Reading a minibinder's interface with a restriction endonuclease subunit S

The surface this binder covers lies mostly along one long helix of the target, restriction endonuclease subunit S from Acinetobacter baumannii, and extends onto neighbouring helices and loops. The binder has 65 residues and two helices. All structures and outcomes here are model predictions, untested by experiment.

Target sequence: MQQSHSELGKIPEDWDLKYFTDVFSFLSTASFSRDQLTTEENTSACIHYGDIHTKLDYFIDTNSFISGYVSASQVMNYVAIQQGDLIIADASEDLEGIGKSVEVLNQPNIKVVSGLHTFLARDSKENFALGFRSFISSNPLILKQYKRLASGLKVYSLSKSTFKNILLPIPPKGEQESISKILFNHIQEITILNKKLEKAKAIKIGMMQKLLTGEIRLA

Starting binder: DDEDELEAELARAAARALAEARSEEKKSGGGESSSPSSVVKYLFFVLSRFVNNIFFNNRRRRRRR

In silico complex, binder last:
């Protein structure tokens, strides 16, 4: 059976409807620019908004990815990200990327803060199962609202106040887990294959450069 | 050669993802239940967008480079 809603159209009757700000609380973020982050390991780390756009899709595991390191003293007063948090880039150069976000799938083993031009959103009541938040910005019913409510001409942005008008369809937890499993399985397989392809292309380019400069020779 | 083999494998993995999303549609298509139909639309939209983004971005990089 279905219910009808003017913003969402026909959705299942057993799906809850909640505004974004009734599910998520926005938490403070840091303002480190990329040049303030180091590649040298330290006791704390940061996620930079540029990496959400260019290096990440759907989720982050902070044991496998951080944007860069900072000292504990630099982040003493900022909120630590935790498992289940959603990190949202606050702006996009194209409308299709508006609201692009990643879910933190792990509990970080060092302090990690959300950085410049990000929103940090926490689902304290666990309205969503772990992993399902990864697909919020990709849900067509939600992305349509982001696109309608975004502001700007050359760079599109969302403000925290905009999110009070975003309506979330929330499937039952079992259904969320089933959807997430199917999505993660295919996305992981395809991502791994695409990374292998990119690596093969980069090795081929590097070999060509060495051959053309005489650094290595065929005979 | 390795590149061509990886591209073919990537294309097959994408096809399997889209086929699974369509298979879920077929399972729900016999009933007028709204729940399986909404799940299928969710799966298919996300996977199609993801697949298109992978192949579109690969073409853009190749074209610009």

Each trial mutates the reference, meaning the best design so far.

Problem: Would serine in place of the binder's Ala17 count as an affinity-maturing mutation?

Solution: No, it is predicted to erode affinity, and the reference stays. Alanine, in the first helix, rests against the target's His186. Serine keeps that contact and adds a hydrogen bond, so the contacts do not explain the loss.

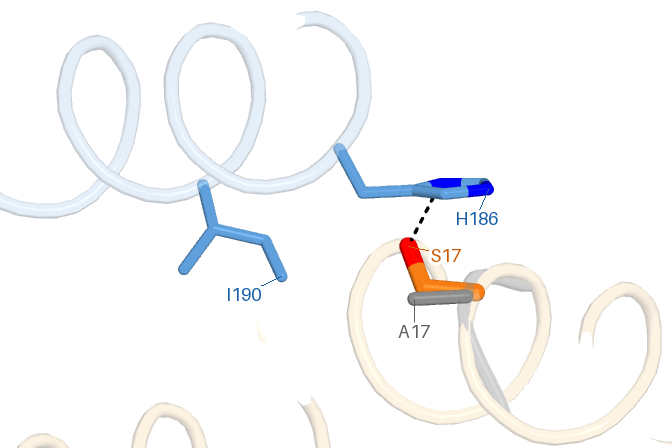
Serine in place of Ala17 beside the target's His186 and Ile190, with the old side chain gray, the new one orange and target residues blue. Dashes in these pictures mark polar contacts in a single prediction; a bond that most other predictions lack is treated as absent in the text.

Problem: What binding outcome is expected with alanine in place of the binder's Leu10, arginine in place of Glu20, phenylalanine in place of Tyr42 and methionine in place of Leu47?

Solution: Binding is likely greatly impaired relative to the reference. In the reference, Leu10 meets the target's Ile190, Glu20 hydrogen-bonds to His186, Tyr42 lies against Phe132 and Asn139, and Leu47 touches Leu183 and His186. The variant has no reliable placement, and no single mutation can be blamed.

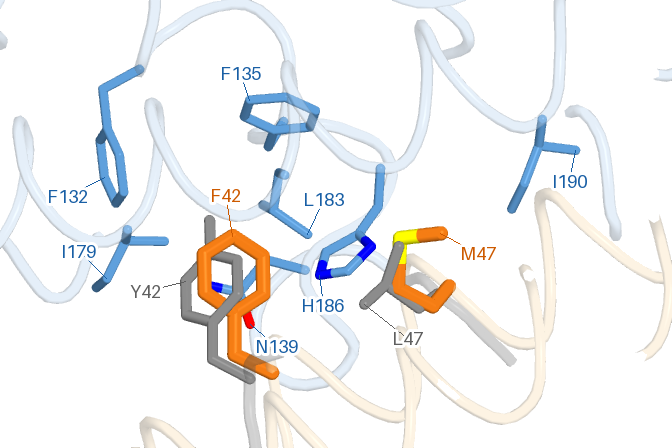
Phenylalanine in place of Tyr42 and methionine in place of Leu47, with target residues including Phe132, Asn139, Leu183 and His186.

Problem: Does the binder retain less affinity with aspartate in place of Glu7, leucine in place of Arg16, glutamate in place of Leu47 and leucine in place of Phe50?

Solution: Yes, it is predicted to retain far less. Its position becomes uncertain. The mutations shorten a side chain touching the target's Leu197, remove a salt bridge to Glu189, put charge beside Leu183, and take away the ring against Tyr58, Ile187 and Ile190. Any of these could contribute.

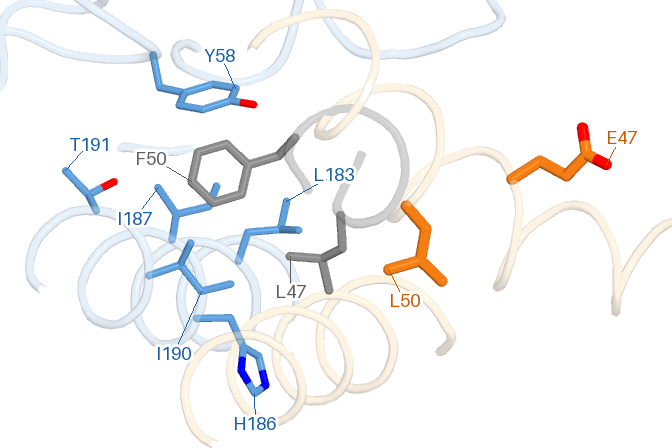
Leucine in place of Phe50 and glutamate in place of Leu47, laid onto the earlier pose near the target's Tyr58, Leu183, His186 and Ile190.

Problem: Does recognition improve with serine in place of the binder's Ala17, alanine in place of Ser38, isoleucine in place of Leu43 and histidine in place of Asn58?

Solution: Yes, predicted recognition improves, and all four mutations enter the reference. In the second helix, His58 keeps asparagine's hydrogen bond to the target's Asn194, adds one to Lys201, and lies against Leu197 and Lys201. Ala38 still touches Pro12 and Trp15, while Ile43 keeps Ile179 and Ile182 but loses Leu183.

Ser17 again bonds to the target's His186, while the binder's Glu20 loses its bond there and Ala13 leaves the target's Glu189. Histidine's wider reach is a plausible source of the gain, but it is never tried alone.

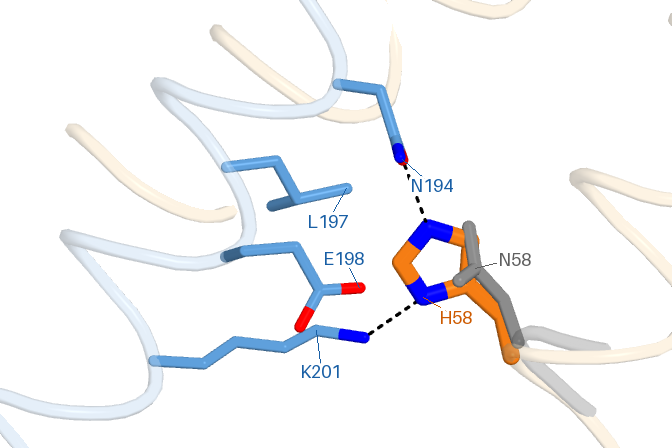
Histidine in place of Asn58 among the target's Asn194, Leu197, Glu198 and Lys201.

Problem: Would a binder with threonine in place of Leu6 and arginine in place of Glu20 be preferred for engaging the target?

Solution: No, the reference is predicted to bind better. Thr6 still meets the target's Lys196 and Leu197, but offers less nonpolar surface than leucine. Arg20 only grazes His186, which glutamate rested against. Either change may loosen the first helix.

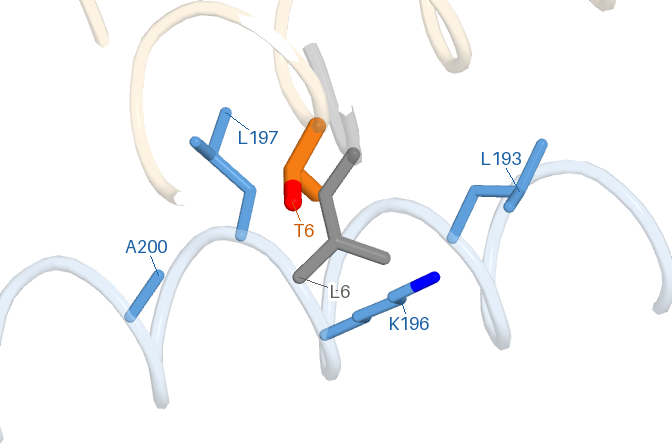
Threonine in place of Leu6 beside the target's Leu193, Lys196, Leu197 and Ala200.

Problem: Do tyrosine in place of the binder's Leu10 and leucine in place of Ala14 mature affinity?

Solution: No, predicted affinity erodes sharply. In the reference, Leu10 now sits against the target's Leu193 and Asn194, and Ala14 brushes Ile190. Both replacements are larger and may crowd the target helix, although the variant has no dependable pose to confirm this.

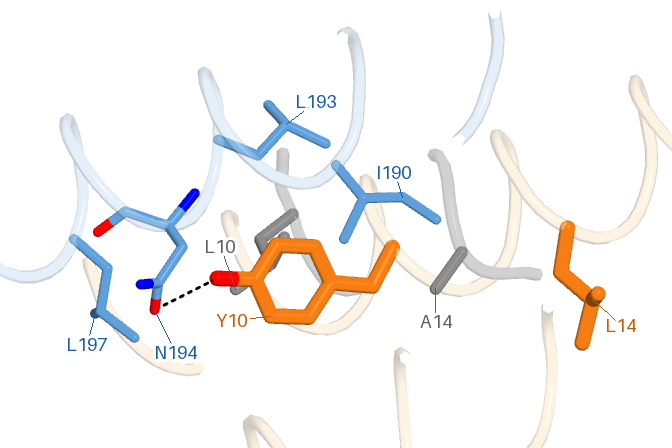
Tyrosine in place of Leu10 and leucine in place of Ala14, with the target's Ile190, Leu193, Asn194 and Leu197.

Problem: How is binding expected to change with tyrosine in place of the binder's Phe50?

Solution: It is likely comparable, so phenylalanine stays. Tyrosine keeps the ring contacts with the target's Tyr58, Ile187 and Ile190, reaches Asp57, and hydrogen-bonds to Thr191. The new bond may only repay the cost of drawing a hydroxyl out of water. The binder's Arg65 also approaches the like-charged target residues Lys201 and Lys204.

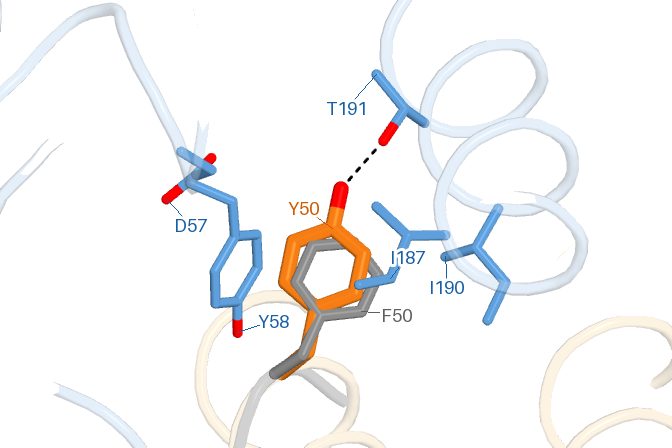
Tyrosine in place of Phe50 among the target's Asp57, Tyr58, Ile187, Ile190 and Thr191.

Problem: Does the binder hold less affinity with isoleucine in place of Ala21?

Solution: No, it is predicted to hold more, and Ile21 joins the reference. Alanine, in the first helix, makes no lasting target contact, whereas isoleucine lightly touches the target's Ile182 and His186. Extra nonpolar cover may help, though such faint contact is an incomplete explanation.

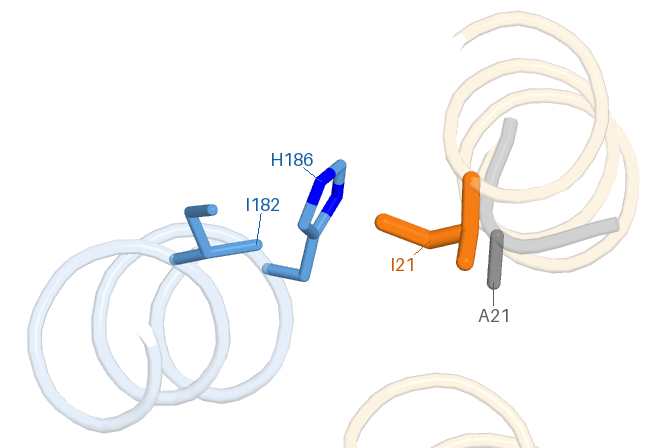
Isoleucine in place of Ala21 near the target's Ile182 and His186.

Problem: Do serine in place of the binder's Val39 and arginine in place of Asn53 confer improved recognition?

Solution: Yes, modelled recognition improves, and both are carried forward. Ser39 keeps valine's contacts with the target's Glu175 and Ile179 and adds a hydrogen bond to Glu175. Asn53 had no steady partner, but Arg53 forms a salt bridge with the target's Asp57, despite the positive Lys100 nearby.

The binder's Tyr42 gains contact with the target's Phe135, while losing Trp15, Ile179 and a hydrogen bond to Asn139. Both mutations give an acidic group a partner, which may explain the gain, but their shares are unknown.

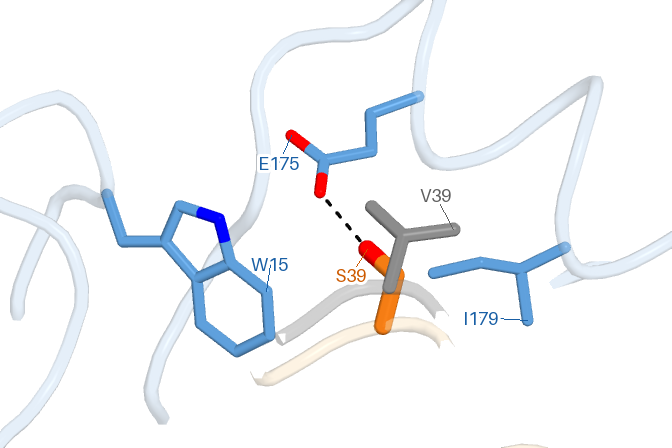
Serine in place of Val39 beside the target's Trp15, Glu175 and Ile179.

Problem: Would leucine in place of Phe44 and tyrosine in place of Phe50 make a preferable binder?

Solution: No, neither design is predicted to bind better, and the reference stays. Binder position 44 makes no persistent target contact with either side chain. Tyr50 again adds the target's Asp57 and Thr191 to its partners, without evident benefit.

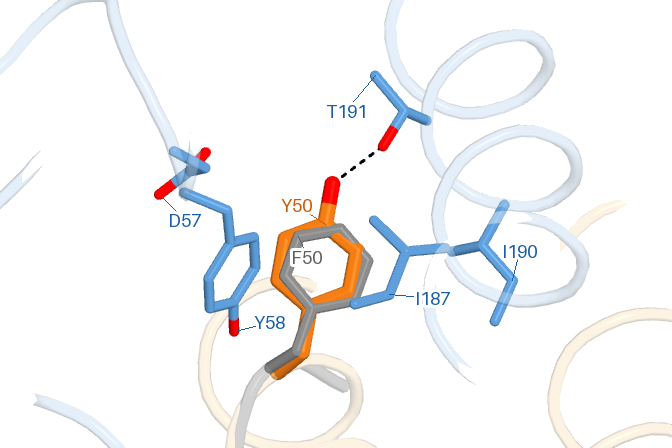
Tyrosine in place of Phe50, with the target's Asp57, Tyr58 and Thr191.

Problem: Are lysine in place of the binder's Asn57 and tyrosine in place of Phe50 an affinity-maturing pair?

Solution: No, predicted affinity stays flat, and neither is kept. Like asparagine, Lys57 finds no steady target partner, while Tyr50 repeats its hydrogen bond to the target's Thr191.

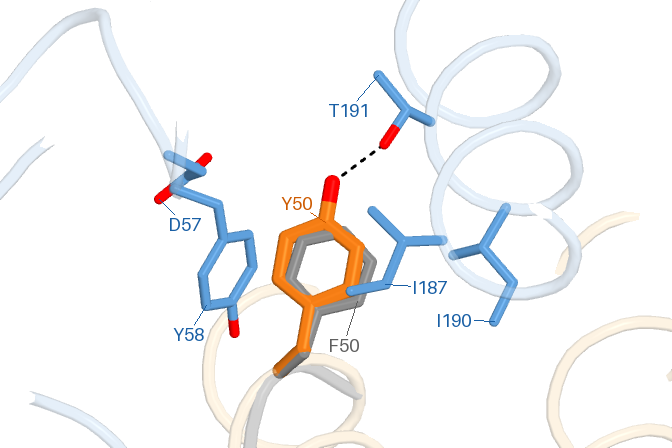
Tyrosine in place of Phe50 near the target's Ile187, Ile190 and Thr191.

Problem: What is the expected outcome of proline in place of the binder's Ser34 and tyrosine in place of Phe50?

Solution: Binding is likely comparable to the reference, which stands. Proline restricts the backbone of the connecting loop, but neither it nor serine engages the target. Tyr50 makes the same contacts as in earlier trials.

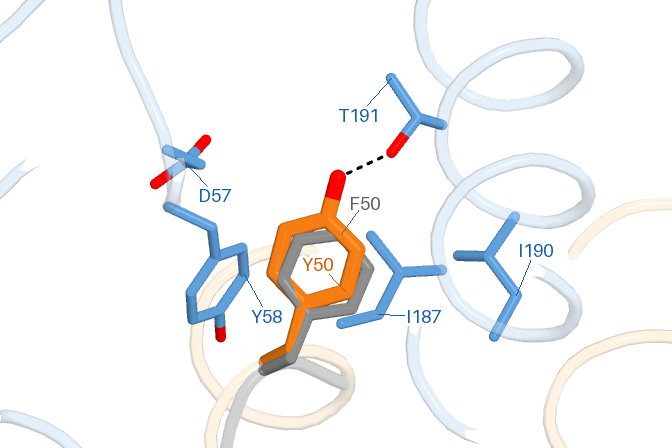
Tyrosine in place of Phe50 beside the target's Tyr58, Ile190 and Thr191.

Problem: Does the binder retain less affinity with asparagine in place of Asp1, leucine in place of Glu7, aspartate in place of Glu9 and lysine in place of Tyr42?

Solution: Yes, far less by prediction, with no trustworthy pose. In the reference, Asp1 forms a salt bridge with the target's Lys204, Glu7 touches Leu197, and Glu9 touches Leu193. Tyr42 lies against Phe132, Phe135 and Asn139 and hydrogen-bonds to the backbone of Phe135. Charged lysine probably suits that aromatic patch poorly, though the other mutations may contribute.

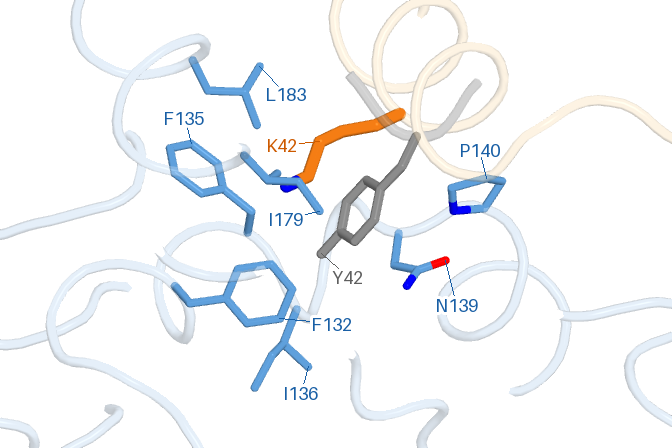
Lysine in place of Tyr42, laid onto the earlier pose near the target's Phe132, Phe135 and Asn139.

Problem: Is recognition improved by arginine in place of the binder's Glu3, asparagine in place of Tyr42, arginine in place of Phe45 and histidine in place of Arg53?

Solution: No, predicted recognition worsens greatly. The variant cannot be placed with confidence. It reverses a charge paired with the target's Lys204, removes the rings covering Phe132, Phe135 and Pro140, and gives up the arginine paired with Asp57. These effects cannot be separated.

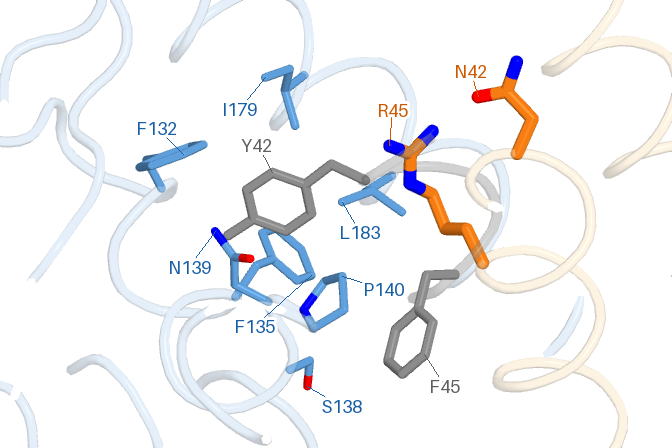
Asparagine in place of Tyr42 and arginine in place of Phe45, laid onto the earlier pose near the target's Phe132, Phe135 and Pro140.

Problem: Would a binder with glycine in place of Glu32 and tyrosine in place of Phe50 be preferred?

Solution: No, the two are predicted to bind about equally, so the reference remains. Loop position 32 has no stable target contact before or after, and Tyr50's bond to the target's Thr191 again brings no evident advantage.

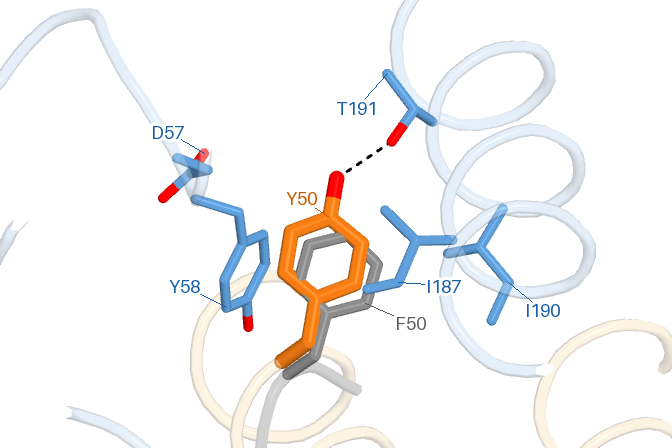
Tyrosine in place of Phe50, shown with the target's Asp57, Ile187 and Thr191.

The best design overall carries Ser17, Ile21, Ala38, Ser39, Ile43, Arg53 and His58. It has a confidently modelled interface and is predicted to bind far better than the start.

Final binder: DDEDELEAELARAAARSLAEIRSEEKKSGGGESSSPSASVKYIFFVLSRFVNRIFFNHRRRRRRR

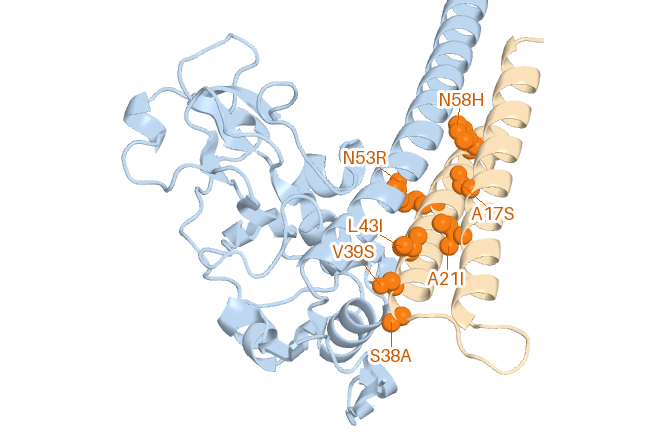
The whole final complex, with the target pale blue, the binder pale orange and side chains that differ from the start as orange spheres.

The predictions favor nonpolar side chains along the target's long helix, from Ile179 to Leu197: binder Leu6, Leu10, Ile43, Val46 and Leu47, with Ile21 at the margin. They favor aromatic rings at binder position 42 against the target's Phe132 and Phe135, at 45 against Pro140, and at 50 against Tyr58, Ile187 and Ile190, where phenylalanine and tyrosine serve equally.

Around this core, the favored design supplies complementary polar groups. Binder Asp1 and Glu3 pair with the target's Lys204, Arg16 with Glu189, Arg49 with Glu96, Arg53 with Asp57 and Arg61 with Glu198. Ser39 bonds to Glu175, and His58 to Asn194 and Lys201.

Judging from combined mutations, the predictions disfavor enlarging binder positions 10 and 14 together, putting charge at 42, 45 or 47, and reversing the charge at 3. An added hydrogen bond is no guarantee of a predicted gain, as Tyr50 and the lone Ser17 mutation show.